Designing a minibinder against a Sphingomonadaceae host attachment protein

The chemical problem at this site is to cover small nonpolar side chains while satisfying the charged groups and exposed backbone around them. The target is a host attachment protein from Sphingomonadaceae, possibly a single domain of it, and the binder is a 66-residue helical miniprotein. All structures and binding effects here come from computed models of the complex, with nothing measured.

Target sequence: MKIAYGTILLVTDGSRMLVMRNEGDALYPELSVVAHREIDNPPNREHLTDAPGVSFSSRGGTRSSYQQADIHQLREDRFAIEAAEALAETAAGHEAEIIVVAPPATLHVLRDHYTPAIRNRLIAEVDKDLVKHPAAEIVHILTNWPRRY

Starting binder: MLSREEAEEYARELYRRLQEYFEADDIEKEPEAIREANRFLRKYGLDELAEELIKEYLEYVREKYQ

The two are predicted to dock like this:
């Protein structure tokens, strides 16, 4: 896909978001960071206490574990909503095309919060978690990604 | 005045700095350095070298994800 001059990118997952703009042309894209935000929201898989030998003492603890998982998901969902708001804020006053890059779960939340202006300008949704990738790799991936709209 | 060989050396040095910015999670300097490097390479018609240097940098980055 060609990334035109002025194209706005939202790259996000549940814990980091980047809003970037192409200040170069489609042949030589040159991304700049317009906004970025990150929260500390580690994944639950780092808990190695799901071993079977712990269950005999878990009457109240099991319920607490479920409540922590709900809070983690709520933080991710809220972060995605804030990312959609940052995208809309950056897109205001521009007629540039928009690309959104996020894992599938994050995309589902984002789609519920796109403004009509974003929906009209959206040319691709890339269902990848690229927030830890450098801008050079993001450009490379997008250049080889099919345009949807 | 820069020779073509001097321009290639500058481009390689700029691309080597990207590893430092990546390791530092410097999300602003990394894209800025890429823009400066690409502007420099276009000035001297070194577009194919830019593609090679980007590939080398991305291989370094991918090793860090594993």
């Amino acid at each position: 896909m060609k990334i035109a001059y002025g194209t706005i990118l939202l790259v996000t997952d549940g814990s980091r978001m980047l809003v970037m703009r192409n200040e170069g042309d489609a042949l030589y894209p040159e991304l700049s960071v317009v906004a970025h935000r990150e929260i500390d929201n580690p994944p639950n898989r780092e808990h190695l206490t799901d071993a079977p030998g712990v269950s005999f003492s878990s009457r109240g603890g099991t319920r607490s574990s479920y409540q922590q998982a709900d809070i983690h998901q709520l933080r991710e969902d809220r972060f995605a909503i804030e990312a959609a708001e940052a995208l809309a804020e950056t897109a205001a006053g521009h007629e540039a095309e928009i690309i959104v890059v996020a894992p599938p779960a994050t995309l589902h939340v984002l789609r519920d919060h796109y403004t009509p202006a974003i929906r009209n300008r959206l040319i691709a949704e890339v269902d990848k978690d690229l927030v830890k990738h450098p801008a050079a790799e993001i450009v490379h991936i997008l250049t080889n990604w099919p345009r949807r709209y | 005045m820069l020779s073509r060989e001097e321009a290639e050396e500058y481009a390689r040095e700029l691309y080597r700095r990207l590893q430092e910015y990546f390791e530092a999670d410097d999300i602003e300097k990394e894209p800025e350095a890429i823009r400066e490097a690409n502007r420099f390479l276009r000035k001297y018609g070194l577009d194919e070298l830019a593609e090679e240097l980007i590939k080398e940098y991305l291989e370094y980055v991918r090793e860090k994800y594993q």

Mutations are always in the binder. Each design is compared with the template, meaning the best design so far.

1. R35S and Y65R. Binder R35 lies against target E30 and hydrogen bonds to the backbone of target L31, while binder Y65 packs and hydrogen bonds at target K132 and H133. Were the binder to take on both, the predicted result would be improved binding. S35 still touches target E30, R65 keeps target H133 and forms a salt bridge with target E137, and binder R39 pairs with target E30. Better charge pairing may explain it, though neither mutation is isolated. This becomes the template.

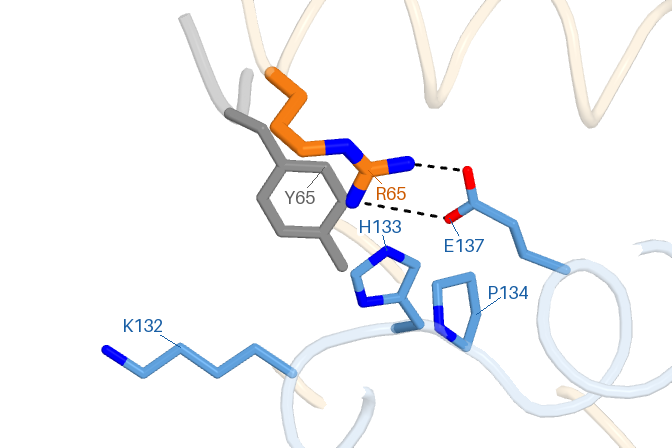
Y65R beside target K132, H133 and E137, with the old side chain gray, the new one orange and target residues blue. The close-ups each come from a single predicted structure, whose polar contacts are dashed; some don't hold up in repeat predictions, and the text doesn't count them.

2. L58F. Binder L58, in helix 3, rests on target A136, E137 and H140. Bearing this substitution, the binder is predicted to bind far less strongly. No reliable complex emerges, possibly because a rigid ring cannot fit where leucine meets the target helix.

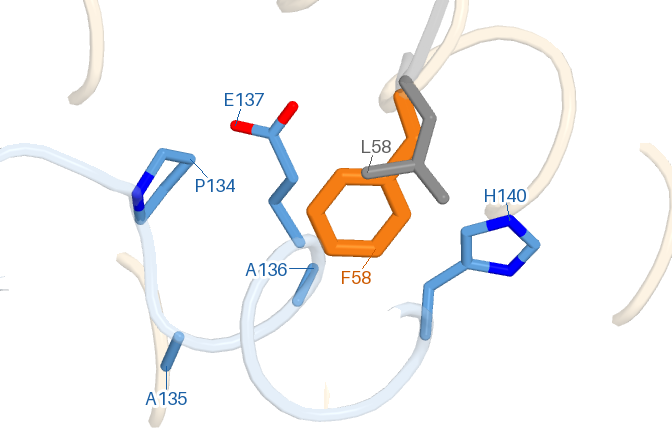
L58F overlaid on the template pose, near target A136, E137 and H140.

3. P31S and R65Y. Binder P31 touches target A135, and binder R65 contacts target H133 and E137. Scoring the pair suggests much poorer binding, with no dependable pose. Tyrosine cannot keep the salt bridge and serine offers less nonpolar surface than proline, so either could contribute.

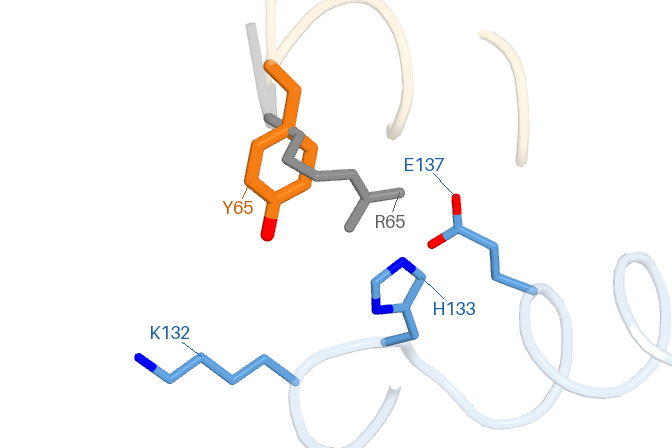
R65Y overlaid on the template pose, near target K132, H133 and E137.

4. E30P and D47Q. Binder E30 packs against target P134 and A135 and hydrogen bonds to the backbone of target A135 and A136. Binder D47 hydrogen bonds to target Y28. Our model estimates that these mutations sharply diminish binding, and it cannot place the binder with confidence. Glutamate probably caps the exposed NH groups at the start of the target helix, which proline cannot do, but D47Q may also matter.

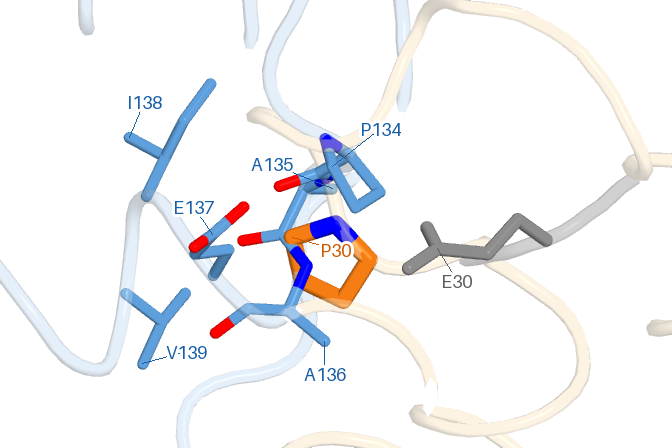
E30P overlaid on the template pose, near target P134, A135 and A136.

5. I34F. Binder I34, in helix 2, only grazes target A136. Under this mutation, the interface is expected to become stronger. F34 covers target A135 and A136, and binder P31 reaches target M20, although some contacts go, including a salt bridge from binder R42 to target E30. The small alanines seem to leave room that the ring fills. F34 joins the template.

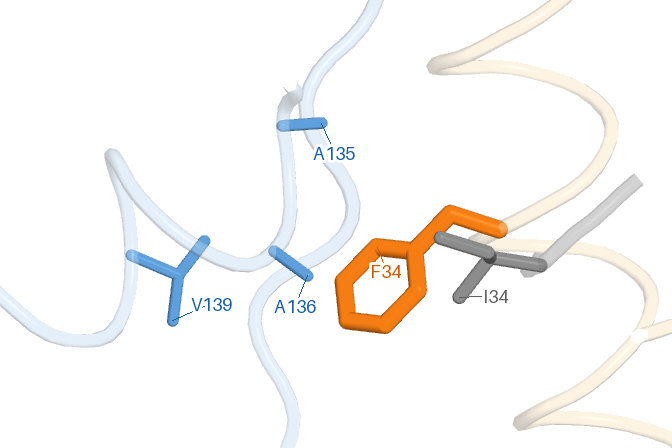
I34F with target A135, A136 and V139.

6. E30N and F34Y. Binder E30 holds target P134 and the backbone of target A135, while binder F34 covers target A135 and A136. Were the binder to take on this pair, the modelled result would be a large loss of binding. No convincing pose is found. Asparagine is shorter and uncharged, and tyrosine brings a hydroxyl to a nonpolar patch, so both are suspects.

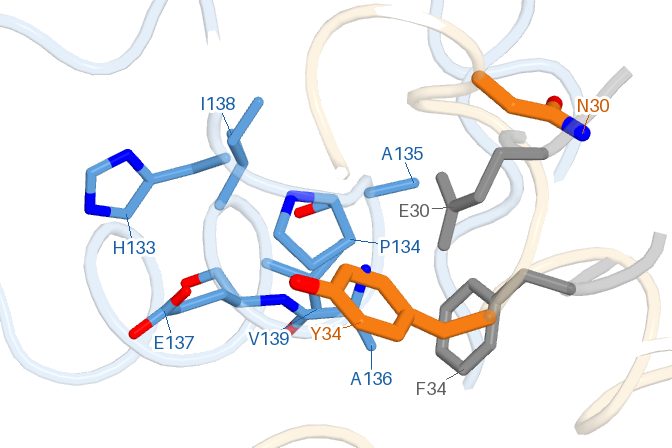
F34Y and E30N overlaid on the template pose, near target P134, A135, A136 and V139.

7. F34M. This changes only the binder ring lying over target A135 and A136. Bearing methionine there, the binder is predicted to bind less strongly. M34 touches only target A136, binder P31 leaves target M20, and binder Y57 leaves target A136. Hydrophobicity alone appears insufficient, and the broad face of phenylalanine probably matters.

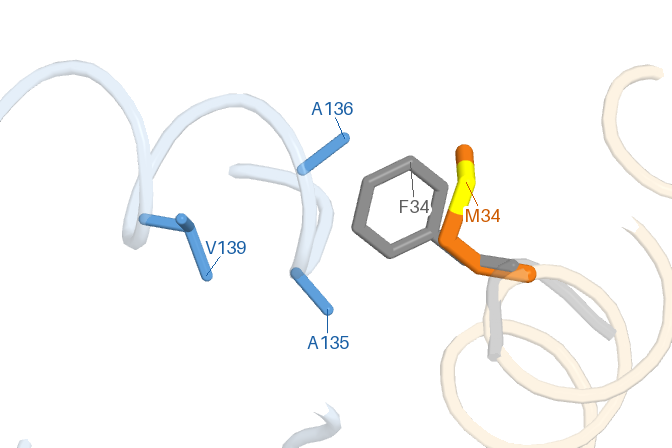
F34M with target A135, A136 and V139.

8. E30I and R39K. Binder E30 sits against target P134 and the backbone of target A135, and binder R39 forms a salt bridge with the target's own E30. Scoring these mutations suggests far poorer binding, without a trustworthy pose. Lysine keeps the charge whereas isoleucine has no side-chain acceptor, making E30I the likelier cause, though it is not isolated.

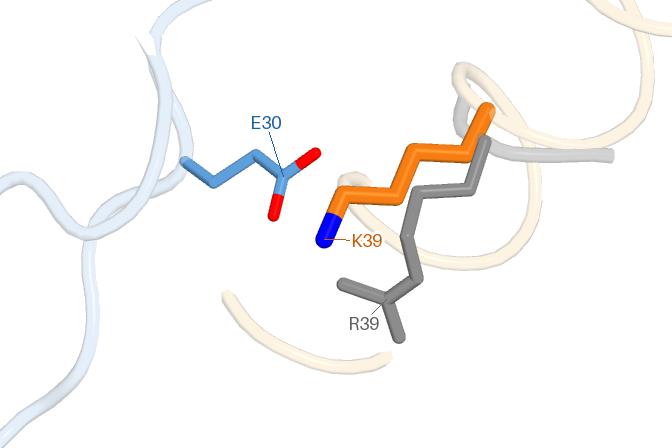
R39K overlaid on the template pose, near target E30.

9. I27P and E30D. Binder I27, in the loop before helix 2, packs on target L18 and H36, and binder E30 meets target P134 and A135. Our model estimates that the pair greatly diminishes binding, and it settles on no clear arrangement. Aspartate keeps the charge but may fall short of the target backbone. Proline could equally be distorting the binder loop.

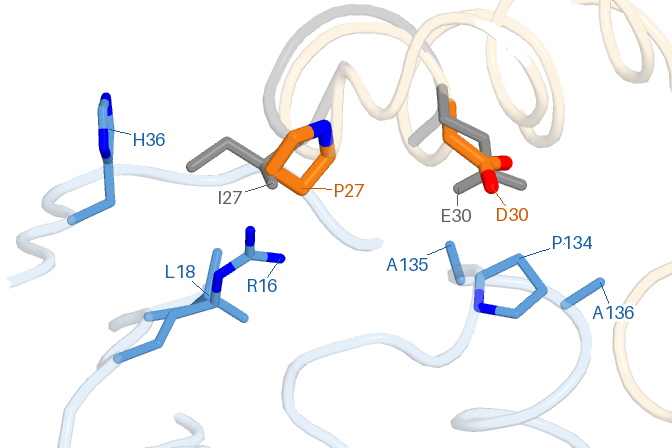
E30D and I27P overlaid on the template pose, near target L18, H36, P134 and A135.

10. F22W and E30V. Binder F22 and E30 both touch target P134, with the glutamate also bonding to the backbone of target A135. Under these mutations, the interface is predicted to become much weaker, and the pose is uncertain. Valine cannot make that side-chain hydrogen bond, and tryptophan may crowd the target proline.

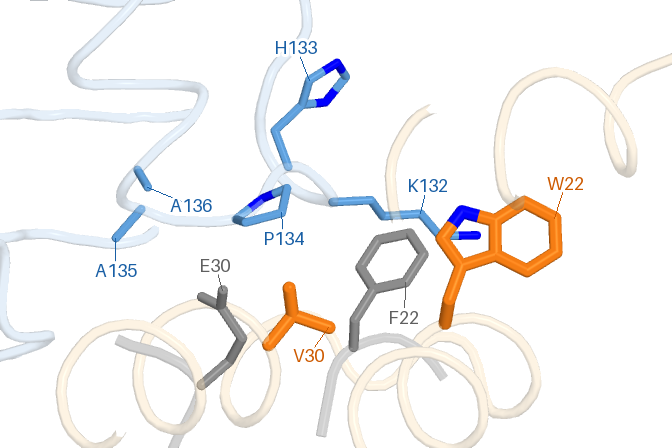
E30V and F22W with target H133, P134 and A135.

11. L58W. Binder L58 sits on target A136, E137 and H140. Were the binder to take on tryptophan, the computed result would be a large loss of binding. W58 touches target E137 and H140 and hydrogen bonds to the backbone of target A136, and binder I27, E30 and P31 gain contacts. These do not explain the loss, but together with L58F it suggests that aromatic bulk fits poorly here.

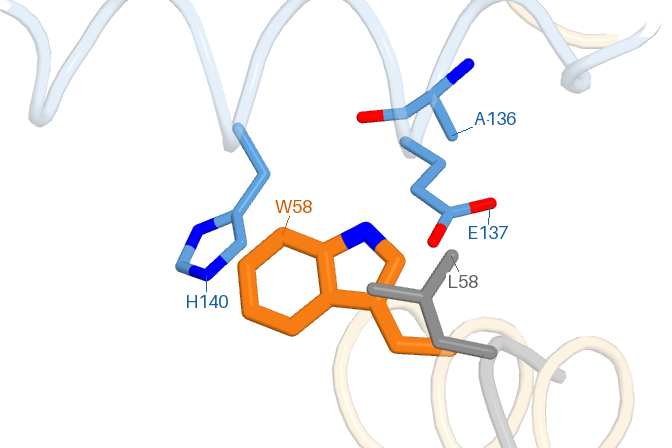
L58W with target A136, E137 and H140.

12. Y57H. Binder Y57, in helix 3, packs against target P134 and A136. Bearing histidine, the binder is predicted to bind more strongly. H57 only brushes those residues, but binder F34 reaches target V139, binder I27 reaches target R16, and binder P31 trades target A135 for V33. The smaller ring may let the rest of the binder seat better. H57 is carried forward.

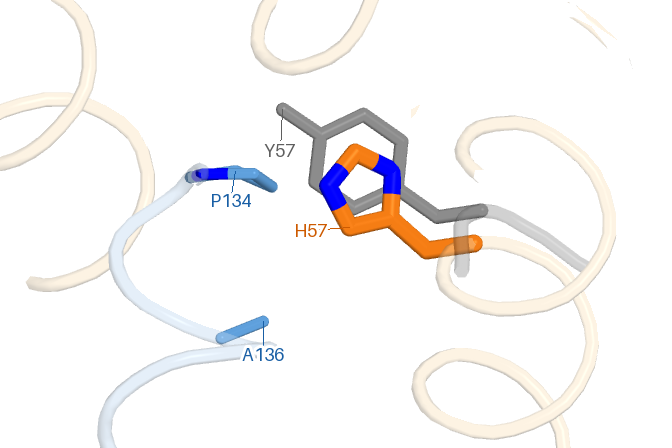
Y57H with target P134 and A136.

13. L41I and I54N. Binder L41 lies against target Y28, while binder I54 has no consistent target contact. Scoring the pair suggests better binding. I41 and N54 only skim target Y28 and A136, respectively, but binder F34 extends its packing to target P29 and L31. The benefit may be indirect and cannot be assigned to either mutation. Both enter the template.

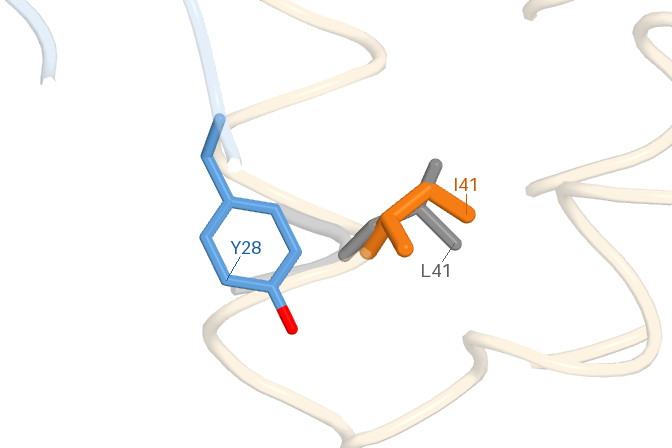
L41I with target Y28.

14. S35R. This restores the starting residue where binder S35 touches target E30 and hydrogen bonds to the backbone of target L31. Our model estimates that it greatly diminishes binding. R35 keeps those interactions and packs on target L31 and S32, but binder F34 loses target P29 and L31, and binder N38 loses its packing on target Y28. The long side chain probably props helix 2 away from the target loop.

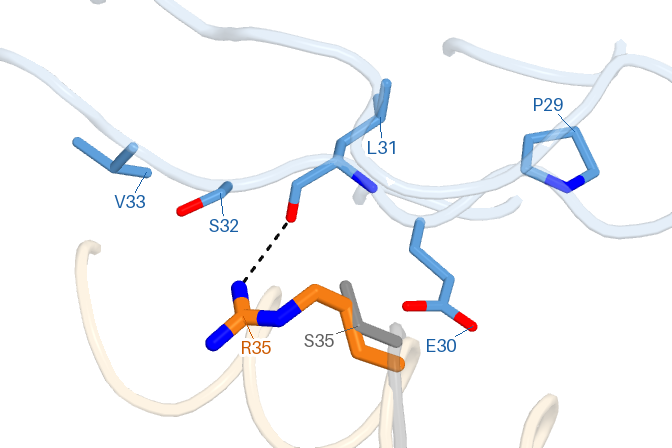
S35R with target P29, E30, L31 and S32.

15. I27M and E28V. Binder I27 packs on target R16, L18 and H36, and binder E28 touches and hydrogen bonds to target H36. Under these mutations, the interface is expected to be about as strong as before. M27 trades target H36 for E38, and V28 touches target H36 without the hydrogen bond. Binder I41 gains packing on target Y28 and binder R42 pairs with target E30, perhaps compensating. The template stays.

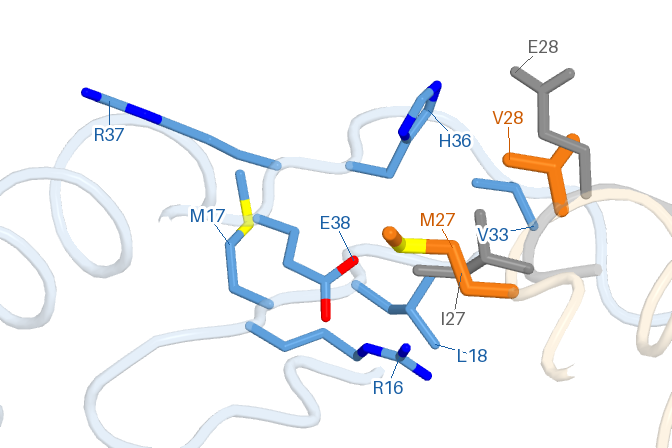
I27M and E28V with target R16, L18, H36 and E38.

16. R42A. Binder R42, in helix 2, forms a salt bridge with target D25 and lies against target Y28. Were the binder to take on alanine, the predicted result would be a severe loss of binding, with no well-defined pose. Alanine has neither the charge nor the reach, so this arginine probably anchors the target loop.

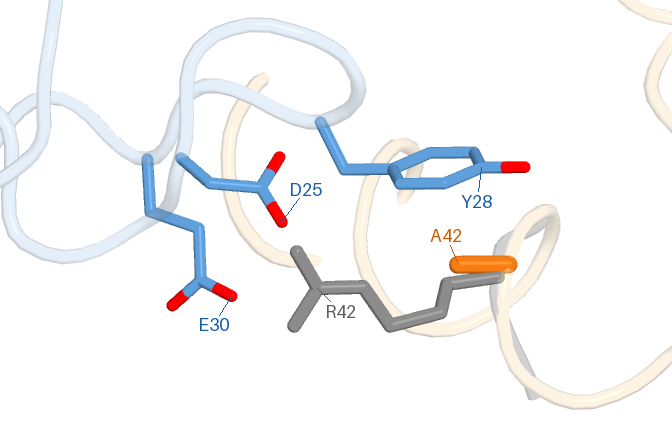
R42A overlaid on the template pose, near target D25, Y28 and E30.

17. I27M. This time the binder isoleucine on target R16, L18 and H36 changes alone. Bearing methionine, the binder is predicted to bind with essentially unchanged strength. M27 touches the same residues, suggesting that this strand surface accepts either nonpolar shape. The template keeps I27.

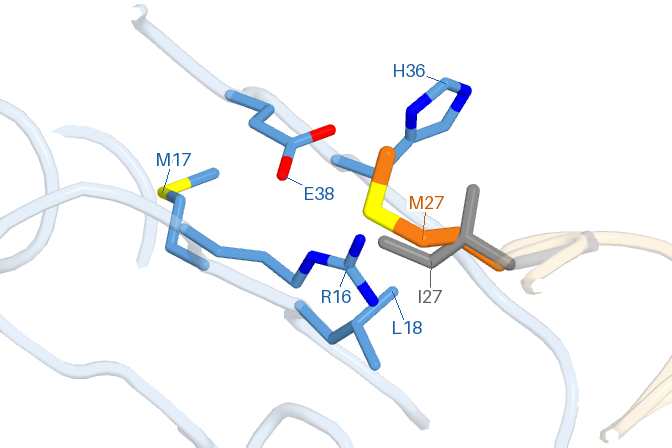
I27M with target R16, L18 and H36.

18. P31V and N38Q. Binder P31 rests on target M20 and V33, while binder N38 packs on target Y28 and hydrogen bonds to the backbone of target P29. Scoring the pair suggests poorer binding. V31 adds target L31, and Q38 keeps the hydrogen bond but shifts its packing from target Y28 to P29. Binder F34 loses target P29 and L31, so one of the larger side chains may be holding the loop away.

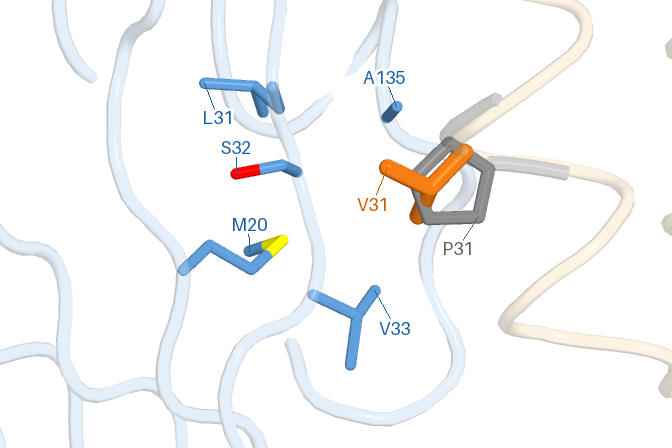
P31V with target M20, L31 and V33.

19. Q19N and P31V. Binder Q19, in helix 1, makes no lasting target contact, and binder P31 touches target M20 and V33. Our model estimates that these mutations leave binding about unchanged. N19 stays clear of the target, and V31 again adds target L31. Valine thus seems tolerated, which points to N38Q as the likelier problem in design 18. The template stays.

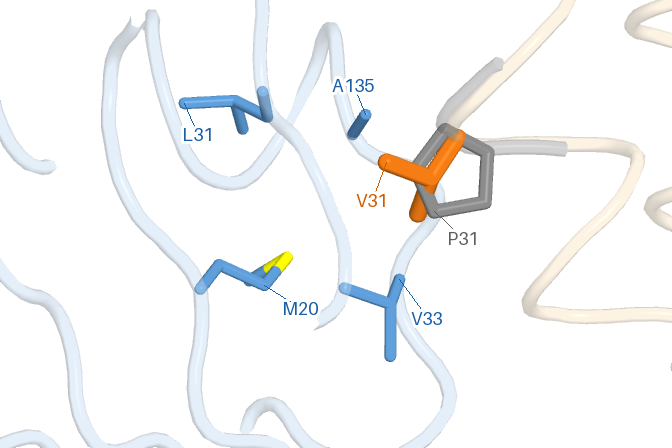
P31V with target M20, L31, V33 and A135.

The best overall is design 13, which carries I34F, R35S, L41I, I54N, Y57H and Y65R. It has a confidently modelled interface and is predicted to bind far better than the starting binder.

Final binder: MLSREEAEEYARELYRRLQEYFEADDIEKEPEAFSEANRFIRKYGLDELAEELNKEHLEYVREKRQ

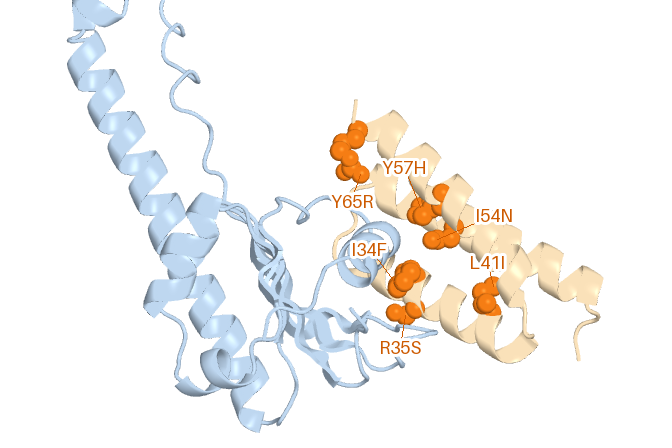
The final complex, with the target pale blue, the binder pale orange and side chains that differ from the start as orange spheres.

For this target, the predictions favor phenylalanine at binder position 34, bridging the target helix (A135, A136, V139) and loop (P29, L31). Nearby residues should leave it room, with serine at binder 35, histidine at 57 and probably asparagine at 38. Binder 58 suits leucine against the target helix. Binder 27 accepts isoleucine or methionine, and 31 appears to accept proline or valine.

Among charged groups, the models favor arginine at binder 42 for target D25 and Y28. They also support keeping binder E30 against the backbone of target A135, although every unfavorable replacement there came with a second mutation. Binder R39 and R65 complement target E30 and E137, but neither was tested alone.

The changes predicted to be most costly on their own are aromatics at binder 58, arginine at 35 and alanine at 42. Avoid those, and be wary of bulk that adds local contacts while pulling binder F34 off the target loop.